# Designing a minibinder for an Anaerotruncus VRR-NUC domain protein

The target is a VRR-NUC domain-containing protein from Anaerotruncus.

Target sequence: MPIPTESEEQQQLFLWAQWMEGQHPELALLHHIPNEGKRSKATGGRLVAEGLRKGVPDICLPVPNAIYHGLYIELKRINGRASEDQKRWISALNNQGYRAAICFGWDEAAKVIMSYLNIKGGPHHVEE

Starting binder: VLSKEERILIRMAERIEFMKKALEVFKRYSRSPELIRMLEEDLRQAIKRYRRRLRRYRRRKRQ

Modelled complex:
Amino acid sequence: MPIPTESEEQQQLFLWAQWMEGQHPELALLHHIPNEGKRSKATGGRLVAEGLRKGVPDICLPVPNAIYHGLYIELKRINGRASEDQKRWISALNNQGYRAAICFGWDEAAKVIMSYLNIKGGPHHVEE
Amino acid sequence: VLSKEERILIRMAERIEFMKKALEVFKRYSRSPELIRMLEEDLRQAIKRYRRRLRRYRRRKRQ
Repeated sequence: MPIPTESEEQQQLFLWAQWMEGQHPELALLHHIPNEGKRSKATGGRLVAEGLRKGVPDICLPVPNAIYHGLYIELKRINGRASEDQKRWISALNNQGYRAAICFGWDEAAKVIMSYLNIKGGPHHVEE
Repeated sequence: VLSKEERILIRMAERIEFMKKALEVFKRYSRSPELIRMLEEDLRQAIKRYRRRLRRYRRRKRQ
């Protein structure tokens, strides 16, 4: 089986998140930050002028827990590699009280999200 | 016009159909047998709850 692309991994993650909304409705807030893609020079220039930033993580869950203000994930294919810009963003976000992680494959990202949501005692977490 | 209970049953059935389709996709692309087993158990429990609720609804309708 060929190694899935980043896009295929991301599609699987969001399908999984849709499934898990039944248990964790806050996963409706999980979203893609579209910082990648092939663009004309003119479109790329306009987006930078509008505030597009290199290396911003692909995925955000803006749901606080007891420890962190929110979760950011840079999702890579299994044999992928984070850029220096991506590493800088991850570090800066962690320094600001967010959980930020680089995940290789949708399965790893799903585990990180579940671990994040399992940190109990936050103002938005409700026991059954 | 559908009752509140009938609407709940329809939503439960729709969610189960979504879960069945999604599980087929996950089995093709997952590298984690543990994750797949957890999702399979979740689906099994959803079906169990739906069948129990459907039986209760059908019993009440016959009265």

None of these binders has been made or tested, so every structure and binding effect described here is a prediction.

## Where the first helix meets the loop

What does Y29S do at the end of the binder's first helix? Predicted affinity increases. The tyrosine rests against the target's M1 and Q12. Serine gives up M1 but stays against Q12 and forms hydrogen bonds to Q12 and W106, while the neighboring binder residue S30 gains contact with W106. A short polar side chain seems to suit this spot better than a large ring. The Y29S variant becomes the working design.

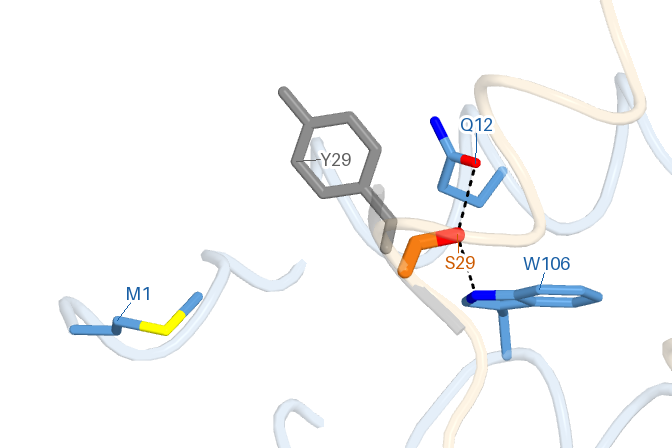
Y29S with target residues M1, Q12 and W106; in the close-ups, the old side chain is gray, the new one orange and the target's residues blue. Only one of the repeated predictions is pictured each time, with dashes for its possible hydrogen bonds; the text counts only contacts that most of the models share.

How does S29R fare at the same position? It is predicted to destabilize the complex. Arginine still touches the target's Q12, but serine's hydrogen bonds disappear, as does the contact between the binder's S30 and the target's W106. Like tyrosine, it may be too long to place its polar end where serine's hydroxyl sits. S29 stays.

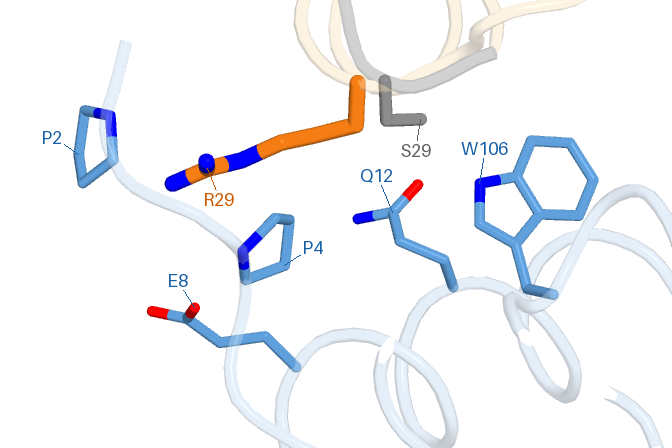
S29R with target residues P2, P4, E8, Q12 and W106.

What about S30R, next door in the binder's loop? This change is predicted to be advantageous. Serine lies against the target's W106, whereas arginine has no lasting partner. Nearby, the binder's S32 gains a hydrogen bond to the target's D107 and its V25 meets Q12, although S29 lets go of Q12 and the R31 backbone loses its hydrogen bond to D107. The benefit may come from the loop resettling, but these mixed contacts don't establish that. R30 joins the working design.

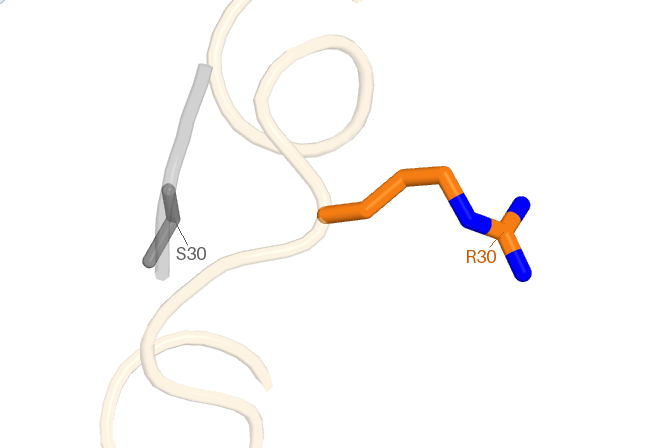
S30R, with the old binder laid onto the new pose and no target residue near enough to draw.

## The helices beside the target's tryptophans

Does M19K, in the binder's first helix, make a difference? Predicted affinity is essentially unchanged. Methionine and lysine both lean on the target's W19, probably because lysine's hydrocarbon stem can stand in for methionine against the ring. Small gains elsewhere, including the binder's D42 and L43 touching W19, bring no clear benefit. The working design keeps M19.

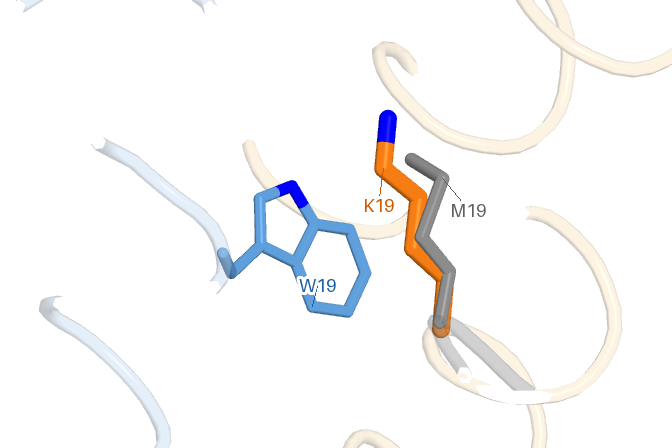
M19K with target residue W19.

What happens with L39F in the second helix? Predicted affinity decreases sharply. Phenylalanine touches the same target residues as leucine, W16 and W19, but the binder's L23 loses contact with W19 and its L35 with D107. The bigger, rigid ring may wedge the surfaces apart, even though it is just as hydrophobic. L39 is retained.

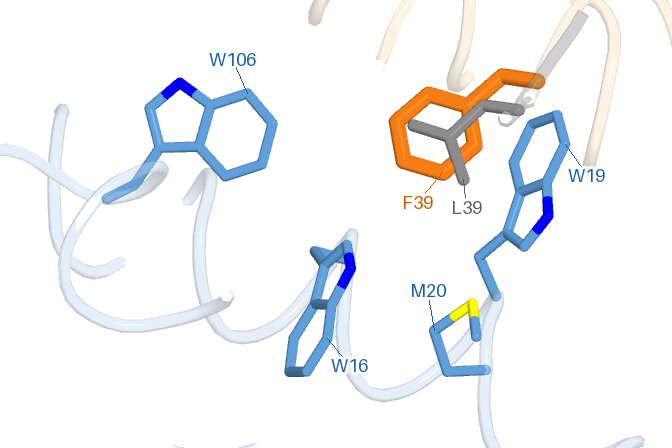
L39F with target residues W16, W19, M20 and W106.

And L35F, a turn earlier on that helix? It is predicted to be damaging. Leucine sits against the target's W106 and D107; phenylalanine keeps W106, leaves D107 and reaches W16 and A110. The new contacts look suitable for an aromatic ring, so they don't readily explain the result. The working design holds on to L35.

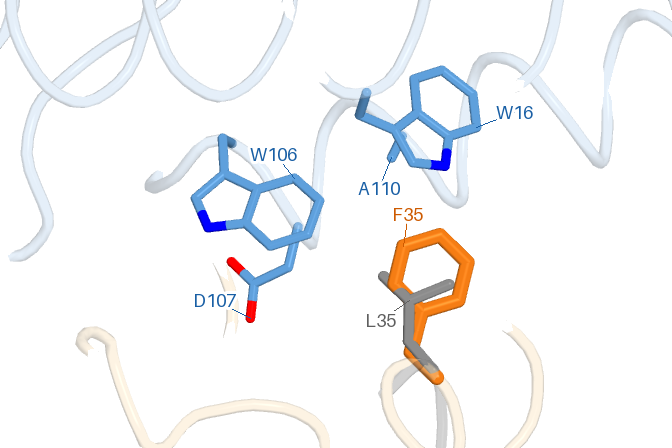
L35F with target residues W16, W106, D107 and A110.

## The loop and the second helix

What does R31N do in the binder's loop? The change is predicted to destabilize the complex. Arginine forms salt bridges with the target's E9 and D107 and lies against I78. Asparagine, shorter and neutral, replaces all this with a hydrogen bond to W106. The binder's S32 also loses its hydrogen bond to D107, and its V25 and F26 slip off Q12 and W19, respectively. Losing the charged anchor probably loosens its surroundings, and R31 stays.

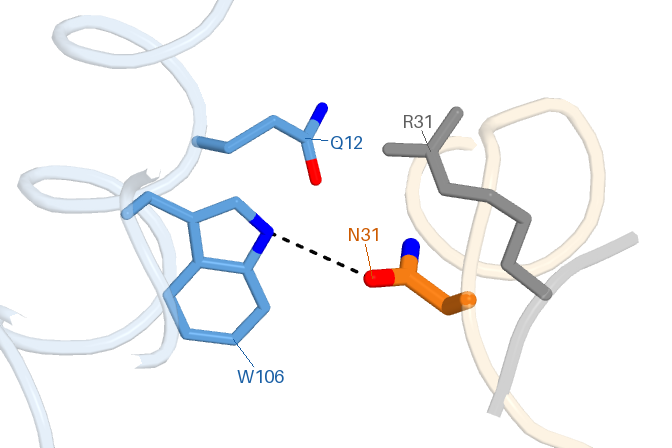
R31N with target residues Q12 and W106, the old binder laid onto the new pose.

How does the second helix respond to L39Y? The change is predicted to be severely damaging. Leucine nestles against the target's W16 and W19, but with tyrosine the binder cannot be placed reliably, so there are no new contacts to interpret. A bulky ring with a polar hydroxyl plausibly fits poorly against these tryptophans. L39 remains.

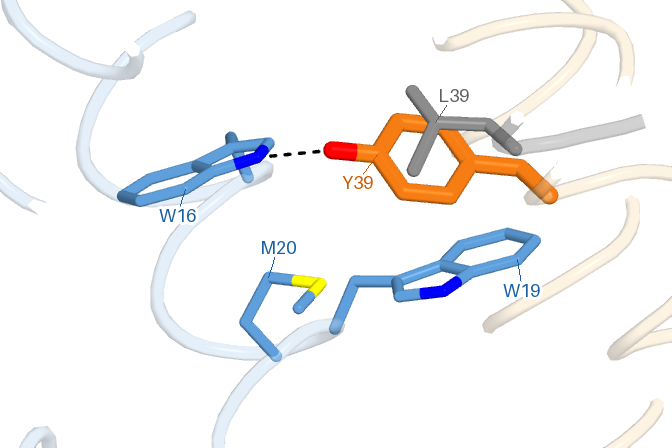
L39Y with target residues W16, W19 and M20.

What about R31K, which keeps the loop's positive charge? Predicted affinity decreases steeply. Lysine preserves the salt bridge to the target's E9 and touches W106 and D107, but loses the D107 salt bridge and the I78 contact. The binder's S32 also drops its hydrogen bond to the target's K111. Arginine's broad guanidinium group can apparently span both acids in a way that lysine's compact amine cannot. The change is discarded.

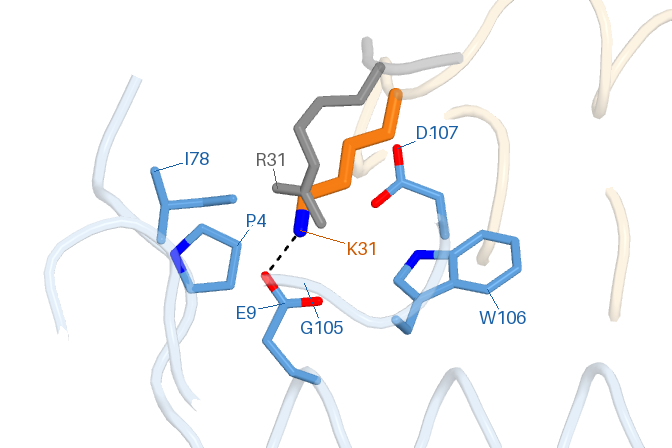
R31K with target residues P4, E9, I78, G105, W106 and D107.

How does R31V, a small hydrophobic option, compare with the working design? It is predicted to be damaging. Valine touches only the target's W106, and the binder's V25, F26 and S32 suffer the same losses as with asparagine. The binder's R30 takes over the salt bridges to E9 and D107, which may explain why valine costs less than lysine. The neighbor does not fully compensate, so R31 is kept.

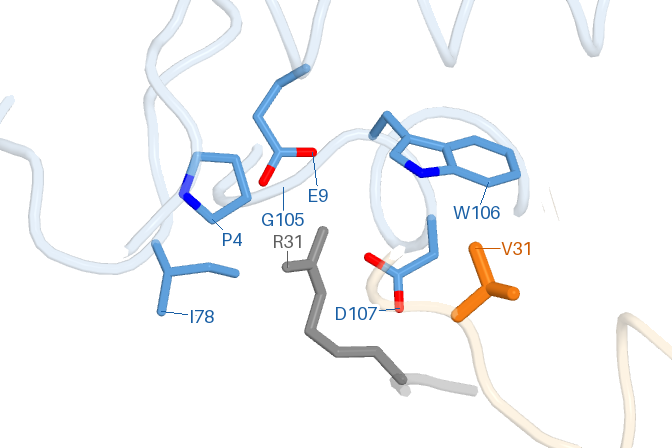
R31V with target residues P4, E9, I78, G105, W106 and D107.

## Along the two helices

What is the effect of F18H in the binder's first helix? Predicted affinity decreases. Phenylalanine covers the target's L15, Q18 and W19, while histidine merely grazes L15 and Q18. Its smaller, more polar ring seems a poor cover for this largely hydrophobic patch. F18 stays in the working design.

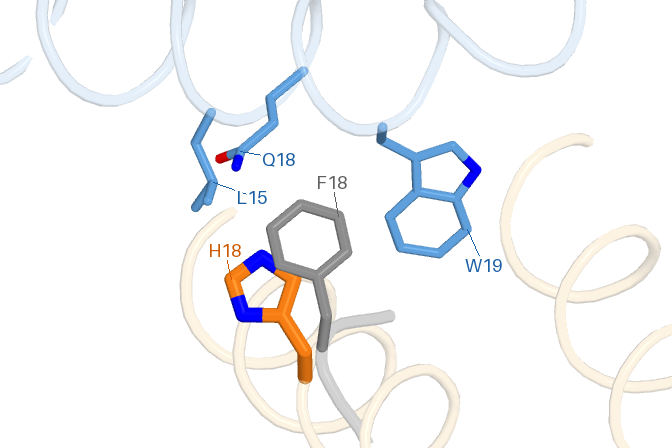
F18H with target residues L15, Q18 and W19.

How does the nonpolar F18L do there? It is predicted to destabilize the complex as well. Leucine maintains none of phenylalanine's contacts with the target's L15, Q18 and W19. Taken with histidine, this suggests that the position needs both the reach and the hydrophobic face of the phenyl ring. F18 is again retained.

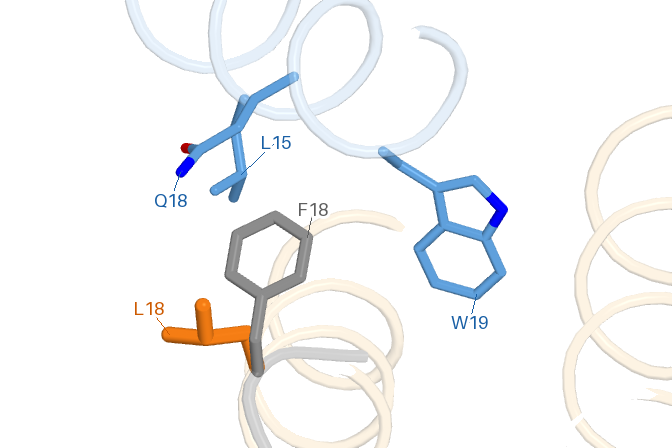
F18L with target residues L15, Q18 and W19.

Does E41A in the second helix alter anything? It is predicted to be tolerated, with no real shift in affinity. Neither glutamate nor alanine is in consistent contact with the target, so trimming the side chain and removing its charge probably leaves the interface alone. The working design continues with E41.

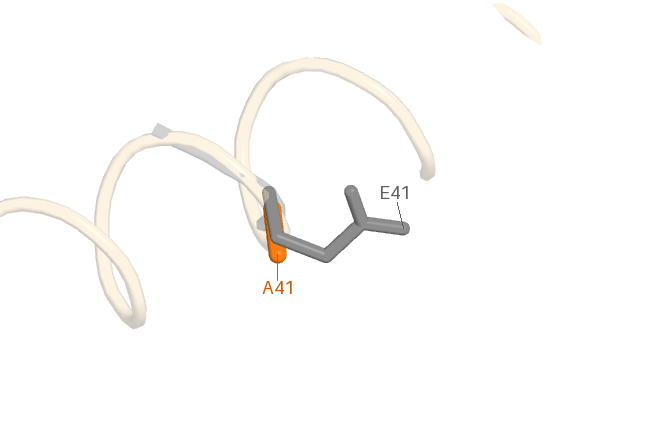
E41A, with no target residue near enough to draw.

What about L39I, a change to leucine's isomer? It is predicted to destabilize the complex strongly. Isoleucine holds the target's W19 but loses W16, and the binder's S32 loses its hydrogen bond to K111. New contacts from the binder's R15 and D42 around the target's Q18 and W19 don't make up for this. Isoleucine branches closer to the backbone, so together with the aromatic variants it points to a site that selects for shape as well as size. L39 stays.

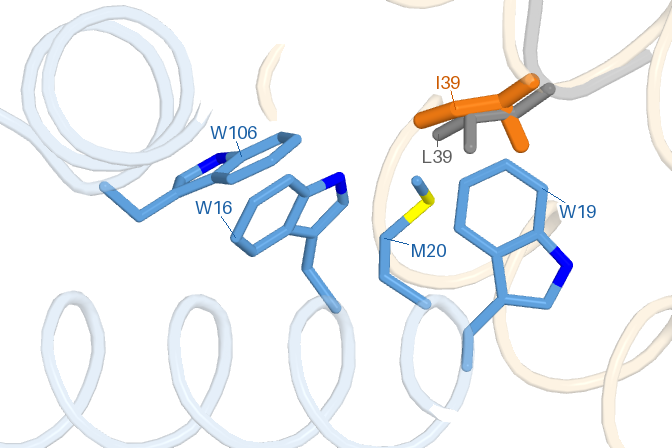
L39I with target residues W16, W19, M20 and W106.

What follows from F26V in the first helix? Predicted affinity decreases. Phenylalanine reaches the target's L15, W16, W19 and W106, whereas valine touches only W106. The binder's S29 gains a hydrogen bond to W106 and its D42 and L43 meet W19, but its V25 leaves Q12. Valine is probably too small to fill the middle of this hydrophobic cluster, and F26 is kept.

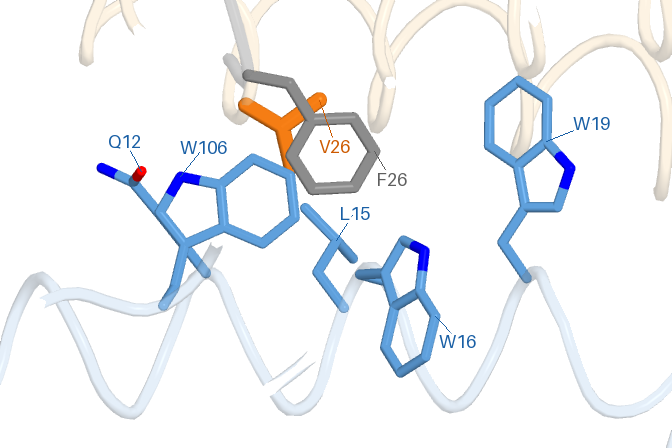
F26V with target residues Q12, L15, W16, W19 and W106.

## In and beyond the loop

How does the binder's loop take S32Y? Predicted affinity decreases substantially. Serine forms hydrogen bonds with the target's D107 and K111. Tyrosine keeps a bond to D107 and adds contact with W106, but loses K111. The binder's R31 also loses its salt bridge to D107, suggesting that the ring disrupts the neighboring anchor. S32 remains.

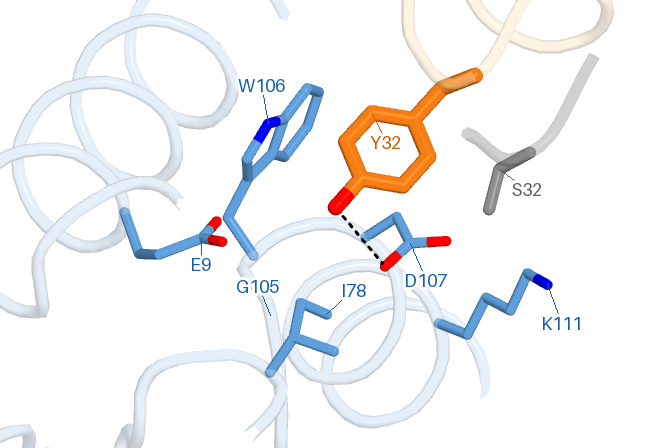
S32Y with target residues E9, I78, G105, W106, D107 and K111.

What does M38W do in the second helix? It is predicted to stabilize the complex. Methionine has no dependable contact with the target. Tryptophan lies against the target's M20, M114, G122 and P123 and forms a hydrogen bond to the backbone of G121, while the binder's E41 now touches P123. The indole seems well matched here, offering a broad face to the methionines and proline and an NH group for hydrogen bonding. W38 enters the working design.

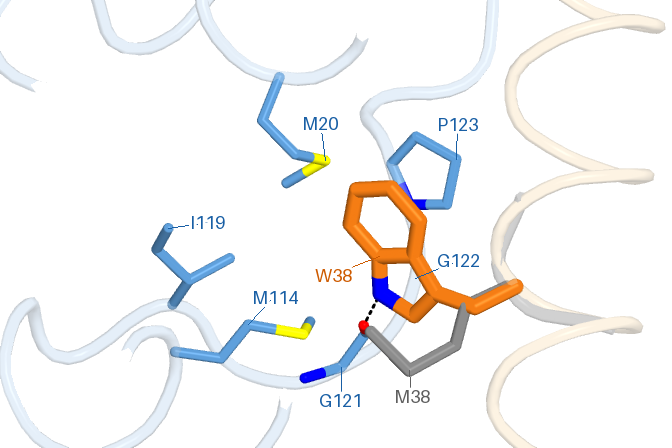
M38W with target residues M20, M114, I119, G121, G122 and P123, the old binder laid onto the new pose.

How does R31K behave with W38 in place? It is predicted to be damaging, though less severely than before. Lysine again keeps the salt bridge to the target's E9 and touches W106, while losing the D107 salt bridge and the I78 contact. This time the binder's E34 gains a salt bridge to the target's K111, which may soften the loss. The working design keeps R31.

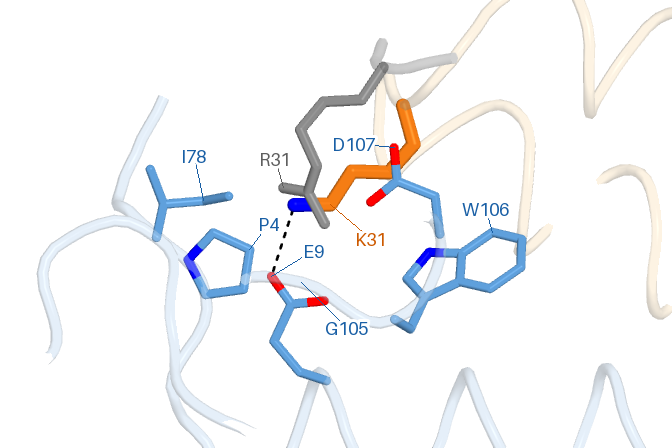
R31K with target residues P4, E9, I78, G105, W106 and D107.

## What this target wants

The best design combines Y29S+S30R+M38W, and its predicted affinity is far higher than that of the starting binder, with a confidently modelled interface.

Final binder: VLSKEERILIRMAERIEFMKKALEVFKRSRRSPELIRWLEEDLRQAIKRYRRRLRRYRRRKRQ

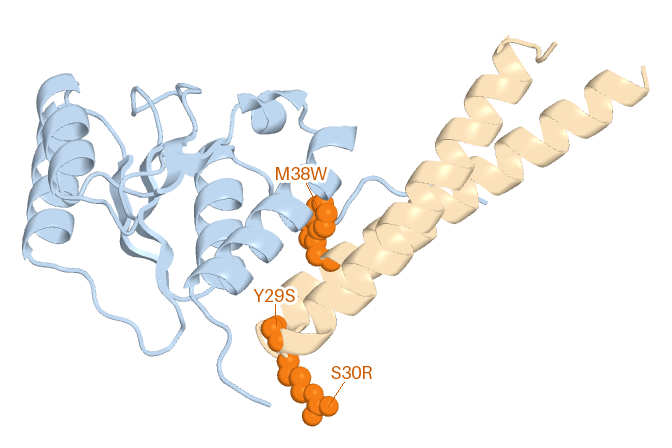
The final complex, with the target in pale blue, the binder in pale orange and the side chains that differ from the start as orange spheres.

The predictions favor a closely fitted hydrophobic face over the target's L15, W16, W19 and W106. On the binder, that means phenylalanine at 18 and 26 and leucine at 35 and 39. Smaller side chains at 18 or 26 and a ring at 35 lower predicted affinity. Position 39 is especially strict, with even isoleucine predicted to be very costly.

Around the binder's loop, the predictions favor arginine at 31 to bridge the target's E9 and D107, and serine at 32 to bond with D107 and K111. Lysine at 31 and tyrosine at 32 are changes to avoid. Serine is preferred to tyrosine or arginine at 29, and arginine helps at 30, apparently indirectly. Binder positions 19 and 41 tolerate the changes tried, although 41 was probed before it touched the target.

The predictions also favor tryptophan at binder position 38, extending the interface to the target's M20, M114 and G121 to P123. Farther along, the binder's Q45, K48 and R49 meet the target's V126, though no trial probes their contribution. Overall, the modelled target rewards a large ring at this edge, provided the hydrophobic core and the arginine anchor are left intact.